# Designing a minibinder against a Nocardioides protein

A tyrosine on one strand of the target lies among small, mostly nonpolar residues, where the strands of a 63-residue minibinder gather around it. The target is an unannotated Nocardioides protein, or possibly one domain of it. Every structure and binding effect here is a computer prediction, not a measurement.

Target sequence: MASLPDPHPASAAARVGPTTYVSSVLPWRACGARTPWVGTTHTDKTAHAVDDLLLHLRAADGLVWGGDWNHALSGREYAGSLGGRKVVLDAVDQLDLSVPTADLPHPIDGLLSIDHVAVPRGTATTASRLPAERDGTRLSDHDAYVVEVFTASAVE

Starting binder: SSRIRIVLAEAPDDVDPFPSSPDEERRFLLYLLEDVDEDSEVLPLRVPRPGEDRSHYMSVVFS

Here is the predicted structure of the unmutated complex.
């Protein structure tokens, strides 16, 4: 396991064998003009952050990219912006990833998750939501999201 | 084959958002995920949330 330099101030990265893992917090609707965000609109801030990340993500082998992206990838957008969603989806497509968390629910009824994991397209996975509760007490306004990866190295 | 899980979570509101060691990070994952044991290898990717004193974790669990 090897720690990597942060590819963005609101991201962390590490390499384990052939796989690069990156976690990113992306701009949310009310993030304002504070560091590290650059831009005037929420869409612009998201585009700037993702463009900076793409410089690093394109160079990664076996990329797993996740984190609190602050966007539902379909359905009602409530945490970011529709323009920001397009930026994120275009990046996912450009990197040839799939997002097994995309359709998982948010703790609030009728909303979809803003926390995501993207893996190389074709990777066999399962994805689930784990309520952030212990002994009947809510621990966070975000649930946990778990993606299990099934390596296909023995298939071919 | 090995089992790889990628876990997205936040520190609970009443837990220190900046654990100071790998052992503290592992105890946080045990608090959240009951089936992480001493044979599991855990890679925590912690991102401090800008403007907040909470952190987001993407943790990779190898079993």
């Amino acid at each position: 396991m090897a720690s990597l330099p942060d590819p963005h101030p609101a991201s962390a990265a590490a390499r384990v064998g052939p796989t690069t893992y990156v976690s990113s917090v992306l701009p949310w609707r009310a993030c304002g003009a504070r560091t590290p965000w650059v831009g005037t609109t929420h869409t612009d801030k998201t585009a700037h952050a993702v463009d900076d990340l793409l410089l690093h993500l394109r160079a990664a082998d076996g990329l797993v990219w996740g984190g609190d992206w602050n966007h539902a990838l379909s359905g009602r957008e409530y945490a970011g912006s529709l323009g920001g969603r397009k930026v994120v989806l275009d990046a996912v497509d450009q990197l040839d990833l799939s997002v097994p968390t995309a359709d998982l629910p948010h703790p609030i009824d009728g909303l979809l998750s803003i926390d995501h994991v993207a893996v190389p397209r074709g990777t066999a996975t399962t994805a689930s939501r784990l309520p952030a509760e212990r002994d009947g007490t809510r621990l966070s306004d975000h649930d946990a999201y778990v993606v299990e990866v099934f390596t296909a190295s023995a298939v071919e | 084959s090995s089992r790889i899980r990628i876990v997205l979570a936040e520190a609970p509101d009443d837990v220190d958002p900046f654990p100071s060691s790998p052992d503290e990070e592992r105890r946080f994952l045990l608090y959240l995920l009951e089936d992480v044991d001493e044979d599991s290898e855990v890679l925590p990717l912690r991102v401090p949330r800008p403007g907040e004193d909470r952190s987001h974790y993407m943790s990779v669990v190898f079993s």

That tyrosine is target Tyr21. Below, residues belong to the binder unless marked as the target's. Each design modifies the running best, initially the starting binder, and is compared with it.

## 1. Position 32

Loop residue Leu32 grazes target Leu130 and Ala144. What does glutamate in place of Leu32 do?

The modelled interaction gets stronger, and this design becomes the running best. Glu32 only brushes target Leu130. A charged side chain may suit this peripheral spot, but the contacts do not explain the gain.

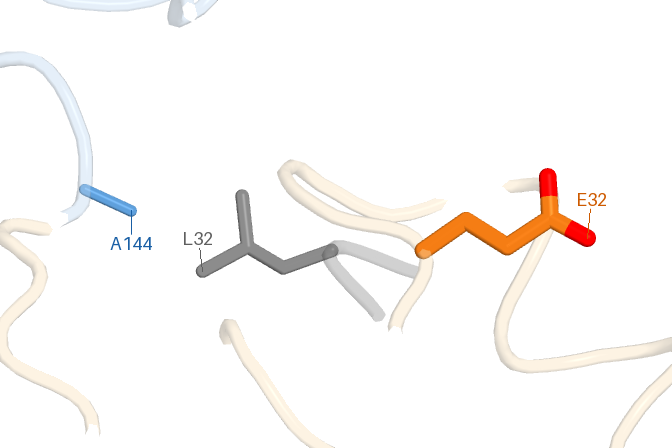
Glutamate in place of Leu32 near target Ala144, with the old side chain gray, the new one orange and the target blue. Throughout, dashed lines are the polar contacts of just the one model drawn; only those that persist from model to model count as bonds in the text.

## 2. Positions 3, 47, 52 and 60

Arg3 forms a salt bridge with target Glu148, Val47 meets target Ala10 and Val25, Glu52 grazes target Trp28, and Val60 touches target Tyr21. What about histidine in place of Arg3, arginine of Val47, aspartate of Glu52 and phenylalanine of Val60?

By the model, binding is far less likely, and no reliable pose emerges. Crowding at the valine sites is one possible cause.

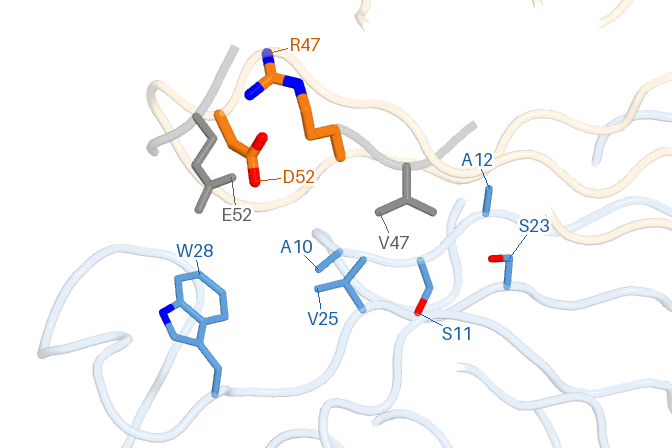
Arg47 and Asp52 overlaid on the earlier pose, near target Ala10, Val25 and Trp28.

## 3. Position 27

Helix residue Arg27 just reaches target Arg134. Does valine in place of Arg27 matter?

The modelled interaction stays about the same, so arginine remains. Val27 rests against target Leu139, a nonpolar contact that apparently adds little.

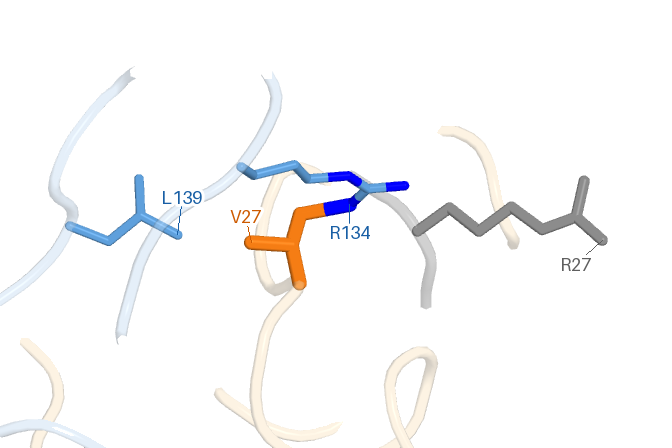
Valine in place of Arg27, with target Arg134 and Leu139.

## 4. Positions 3, 33, 41 and 45

Arg3, Leu33 and Glu41 touch target Glu148, Val146 and Met1 respectively, while Leu45 covers target Ala12 to Ala14 and Tyr21 to Ser23. What follows from isoleucine in place of both Arg3 and Leu33, leucine of Glu41 and proline of Leu45?

The modelled interaction gets much weaker, and the binder shifts. The other new residues find contacts, but Pro45 holds none. Proline lacks a backbone NH and may disrupt the second strand, though its effect is not isolated.

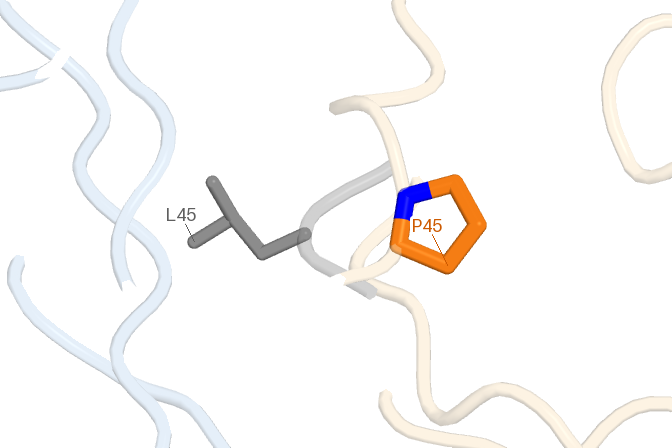
Proline in place of Leu45, with the old binder overlaid on the new pose.

## 5. Position 8

Leu8, in the first strand, nestles against target Asp115, His116, Val117 and Tyr145. How does valine in place of Leu8 fare?

It is about as likely to bind, by the model, and is not adopted. Val8 loses target His116 but keeps the other contacts, including a backbone hydrogen bond to target Tyr145, which seems sufficient.

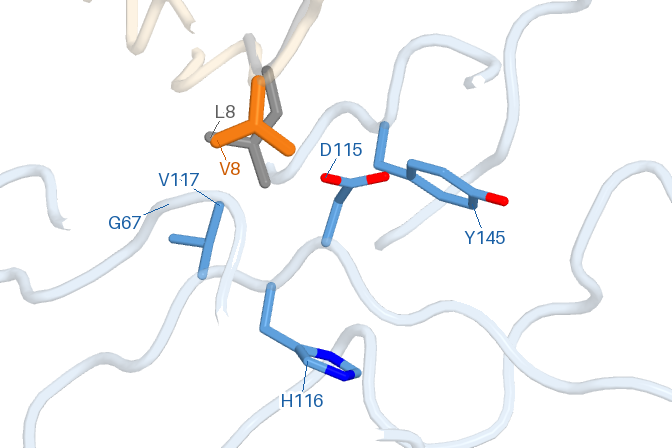
Valine in place of Leu8, with target Asp115, His116, Val117 and Tyr145.

## 6. Positions 4, 10, 30 and 49

Ile4 pairs its backbone with target Val149, Glu10 touches target His142, Leu30 has no lasting contact, and Arg49 bridges to target Asp68. What about glutamine in place of Ile4, aspartate of Glu10, phenylalanine of Leu30 and tyrosine of Arg49?

The modelled interaction weakens. Gln4 hydrogen-bonds to target Tyr21 and Tyr49 to target Asp68, but the salt bridge is gone. The contacts single out no cause.

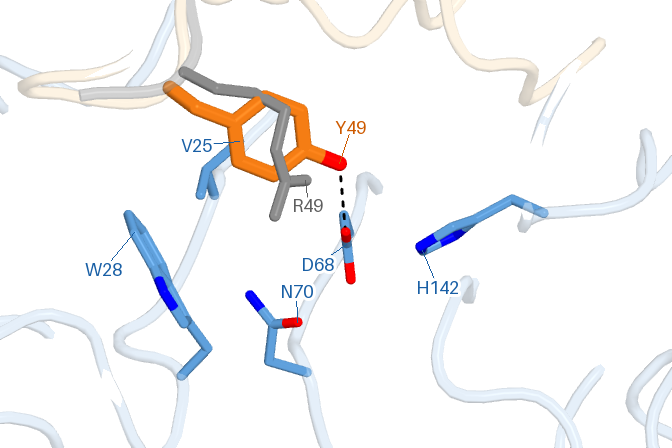
Tyrosine in place of Arg49, with target Val25, Trp28 and Asp68.

## 7. Positions 8, 29, 43 and 58

Leu8 meets target Val117, Leu29 has no stable partner, Leu43 touches target Met1 and Ala14, and Met58 lies along target Tyr21 to Ser23 and Gly66. What happens with asparagine in place of Leu8, phenylalanine of Leu29, tryptophan of Leu43 and arginine of Met58?

The model finds binding far less likely and cannot place the binder reliably. Burying polar groups at positions 8 and 58 could be costly.

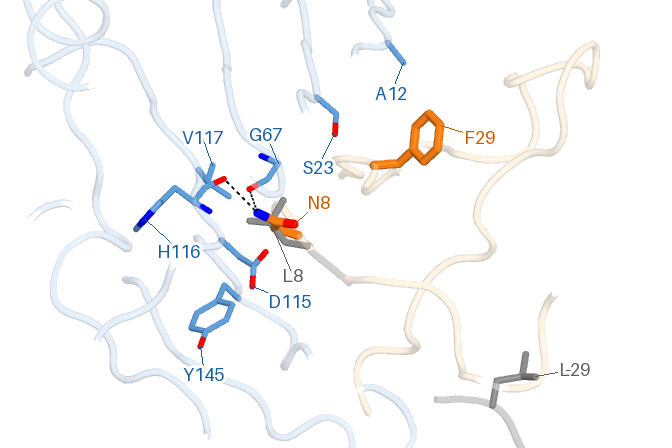
Asn8 and Phe29, with target Asp115, Val117 and Tyr145.

## 8. Positions 4, 5, 8 and 54

Ile4, Arg5 and Leu8 run beside the target strand from Tyr145 to Val149, while Arg54 brushes target Ser140. What about histidine in place of Ile4, phenylalanine of Arg5, isoleucine of Leu8 and leucine of Arg54?

Binding becomes much less likely by the model, with no dependable pose. The first-strand replacements may together disturb its pairing with the target.

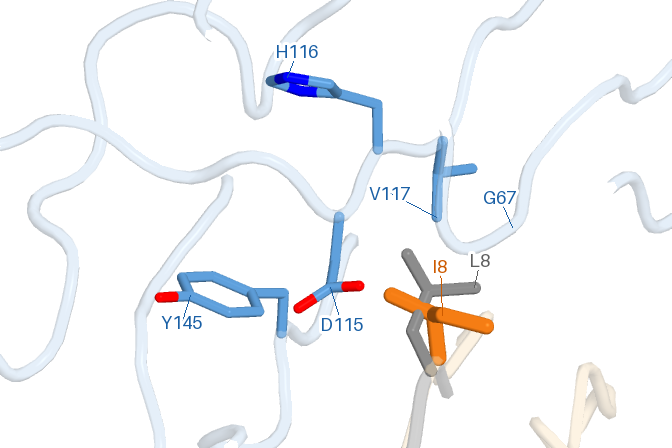
Isoleucine in place of Leu8, with target His116, Val117 and Tyr145.

## 9. Position 46

Arg46, in the second strand, skims target Ala12. What does tyrosine in place of Arg46 change?

The modelled interaction gets weaker. Tyr46 skims the same alanine, while Leu8 stops packing against target Tyr145. Nothing local explains the decline.

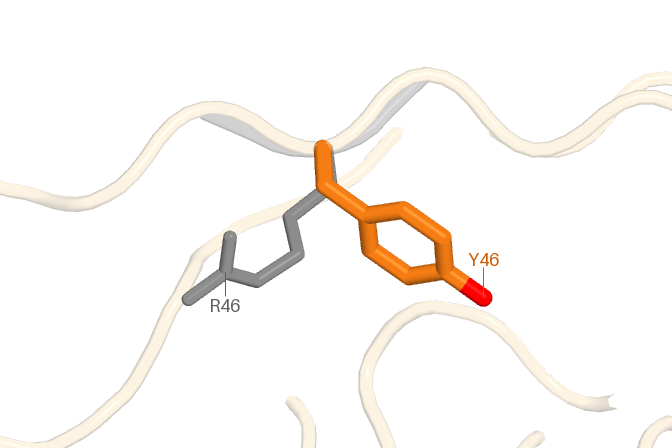
Tyrosine in place of Arg46.

## 10. Position 49

Loop residue Arg49 pairs its charge with target Asp68. How does proline in place of Arg49 fare?

This design is less likely to bind, by the model. Pro49 makes no lasting contact, and Pro50 loses target Trp37. Giving up the salt bridge without a substitute, or stiffening the loop, may be responsible.

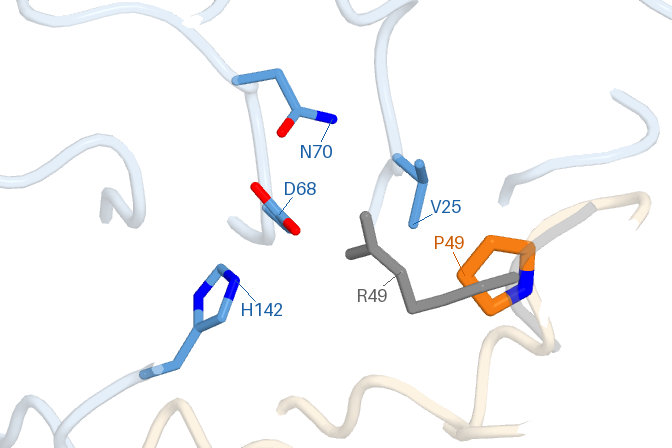
Proline in place of Arg49, with target Val25 and Asp68.

## 11. Positions 29, 31, 54 and 58

Leu29 lacks a stable contact, Tyr31 touches target Ala132 and Ala144, Arg54 grazes target Ser140, and Met58 covers target Tyr21 to Ser23. What about phenylalanine in place of Leu29, methionine of Tyr31 and lysine of both Arg54 and Met58?

According to the model, binding is far less likely, and the pose is uncertain. A charge in Met58's packed site is a plausible but unproven cause.

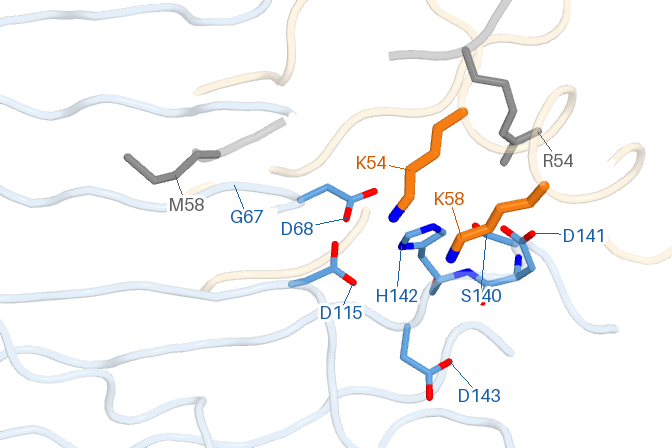
Lys54 and Lys58 overlaid on the earlier pose, near target Asp68, Ser140 and Asp141.

## 12. Position 49

Arg49 still forms its salt bridge with target Asp68. What does valine in place of Arg49 do?

The modelled interaction is essentially unchanged, and arginine stays. Val49 settles against target Val25 and Trp28, suggesting that nonpolar packing, which proline did not supply, can offset the lost bridge.

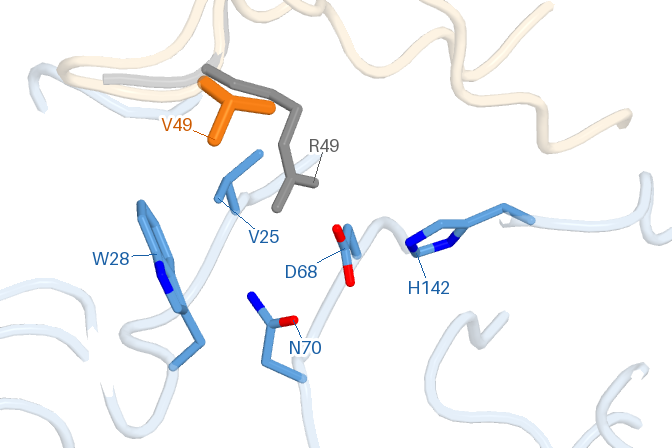
Valine in place of Arg49, with target Val25, Trp28 and Asp68.

## 13. Position 6

Ile6 sits against target Tyr21, Val64 and Val117, its backbone hydrogen-bonded to target Val147. What follows from aspartate in place of Ile6?

The design is far less likely to bind, by the model, and has no trustworthy pose. This nonpolar pocket probably cannot compensate a carboxylate for the water it must shed.

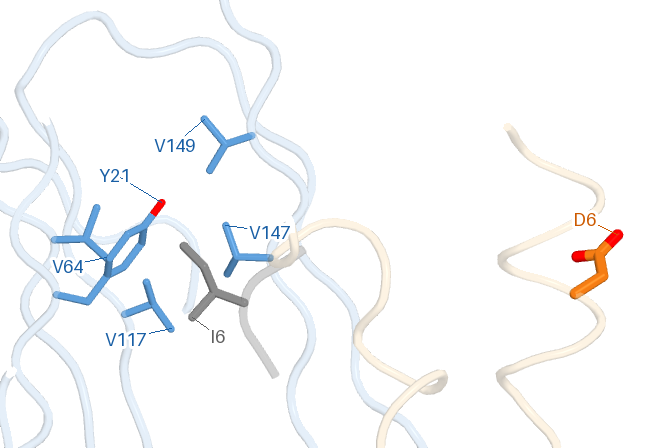
Asp6 overlaid on the earlier pose, near target Tyr21, Val64 and Val117.

## 14. Positions 3, 10, 43 and 58

Arg3, Glu10, Leu43 and Met58 touch target Glu148, His142, Ala14 and Val22 respectively, among others. What about tyrosine in place of Arg3, threonine of Glu10, aspartate of Leu43 and asparagine of Met58?

Binding is much less likely by the model, which yields no convincing arrangement. Lost nonpolar packing at positions 43 and 58 may contribute.

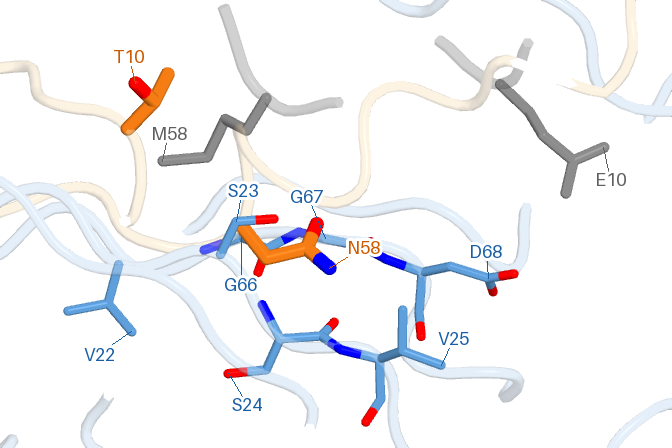
Asn58 and Thr10 overlaid on the earlier pose, near target Ser23, Gly66 and Asp68.

## 15. Positions 3, 4, 50 and 51

Arg3 and Ile4 engage target Glu148 and Val149, Pro50 meets target Trp28, Pro36 and Trp37, and Gly51 grazes target Arg34. What happens with serine in place of Arg3, tyrosine of both Ile4 and Gly51, and glutamine of Pro50?

A weaker modelled interaction results. Ser3, Tyr4 and Tyr51 contact target Glu148, Tyr21 and Trp28 respectively, but losing the salt bridge and proline's packing may outweigh this.

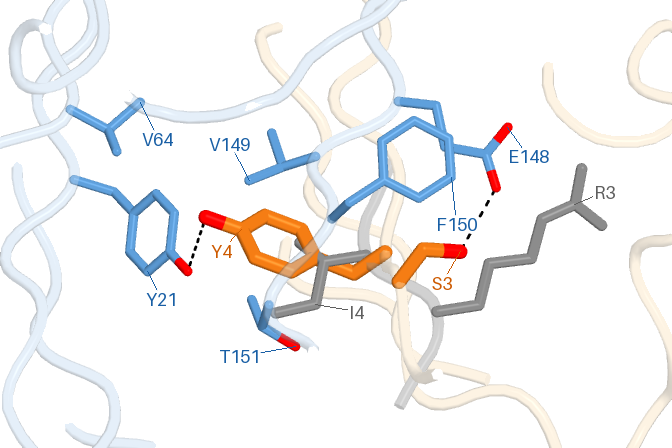
Ser3 and Tyr4, with target Tyr21, Glu148 and Val149.

## 16. Positions 2, 9, 25 and 41

Ser2 and Glu25 have no lasting contacts, Ala9 brushes target Ala144, and Glu41 touches target Met1. What about arginine in place of Ser2, histidine of Ala9, alanine of Glu25 and aspartate of Glu41?

The modelled interaction strengthens, and all four replacements join the running best. Of these, only His9 even brushes the target. Elsewhere, Glu10 reaches target Ser140, Tyr31 meets target Leu130, and His56 hydrogen-bonds to target Ser23. The benefit may be indirect, and no single replacement can be credited.

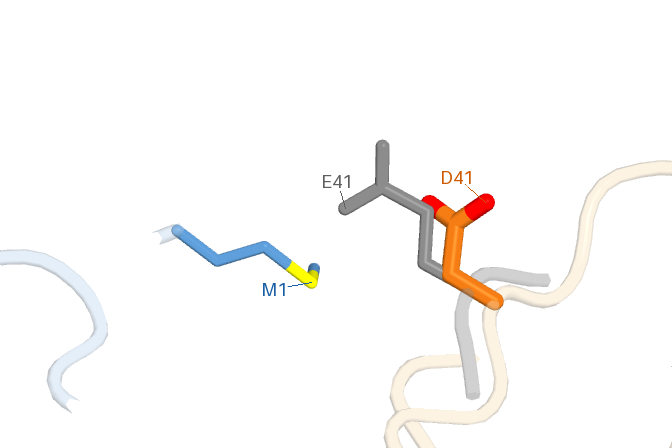
Aspartate in place of Glu41, with target Met1.

## 17. Position 31

Loop residue Tyr31 rests on target Leu130 and Ala144. How does arginine in place of Tyr31 fare?

It is less likely to bind, by the model. Arg31 lies against target Arg134 instead, probably trading nonpolar packing for repulsion between positive charges.

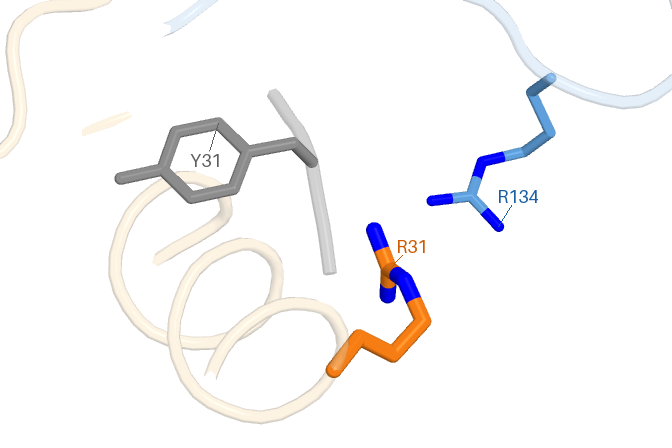
Arginine in place of Tyr31, with target Arg134.

## 18. Positions 1, 7, 8 and 45

Ser1 has no stable partner, while Val7, Leu8 and Leu45 pack around target Val146, Val117 and Tyr21 respectively. What about tryptophan in place of both Ser1 and Val7, methionine of Leu8 and tyrosine of Leu45?

The model makes binding far less likely and gives no reliable placement. The larger side chains may overfill closely fitted sites.

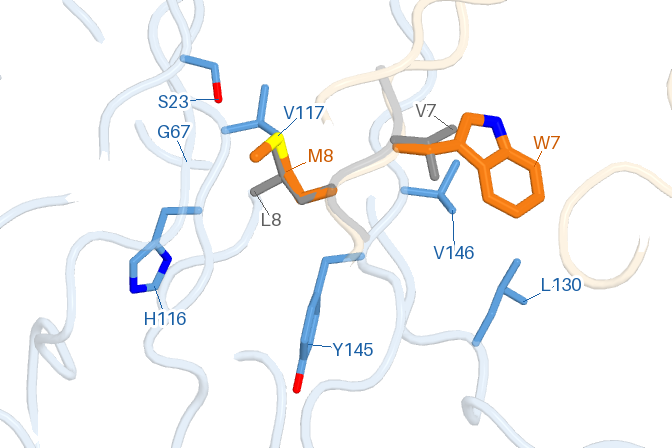
Trp7 and Met8, with target Val117, Tyr145 and Val146.

## 19. Positions 6, 8, 9 and 47

Ile6 and Leu8 both touch target Val117, His9 grazes target Ala144, and Val47 meets target Ala10, Ser11 and Val25. What follows from tryptophan in place of Ile6, histidine of Leu8, tyrosine of His9 and arginine of Val47?

This design is much less likely to bind, by the model, and its pose is unresolved. Added bulk and polarity at packed positions are likely causes, though their shares are unknown.

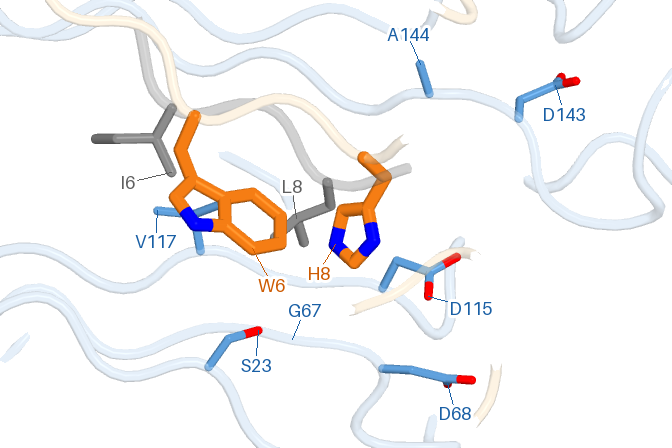
Trp6 and His8 overlaid on the earlier pose, near target Gly67, Asp115 and Val117.

## What this target wants

Design 16 is the overall best, carrying Glu32 from design 1 along with Arg2, His9, Ala25 and Asp41. Its modelled interaction is much stronger than the starting binder's, and its interface is confidently predicted.

Final binder: SRRIRIVLHEAPDDVDPFPSSPDEARRFLLYELEDVDEDSDVLPLRVPRPGEDRSHYMSVVFS

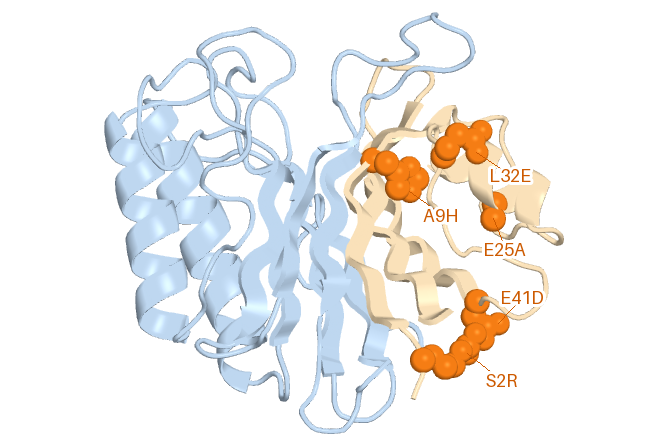
The final complex, with the target pale blue, the binder pale orange and the replaced side chains as orange spheres.

The predictions favor a first strand whose backbone at positions 4, 6 and 8 pairs with target Val149, Val147 and Tyr145. They favor nonpolar Ile6 in the pocket beside target Tyr21, and leucine or valine at position 8. Leu43, Leu45, Val47, Met58, Val60 and Phe62 extend the nonpolar surface, although none was replaced alone.

Around this core, the model prefers tyrosine to arginine at position 31, and accepts either arginine's salt bridge or valine's packing at position 49. The best design also pairs Arg3 and Arg54 with target Glu148 and Asp141.

The predictions argue against negative charge at position 6, positive charge beside target Arg134, proline at 49 and tyrosine at 46. Combined replacements suggest, less certainly, avoiding proline at 45, polar residues at 58 and extra bulk in the packed strands. The predicted gains come from changing peripheral residues while keeping the core's side chains.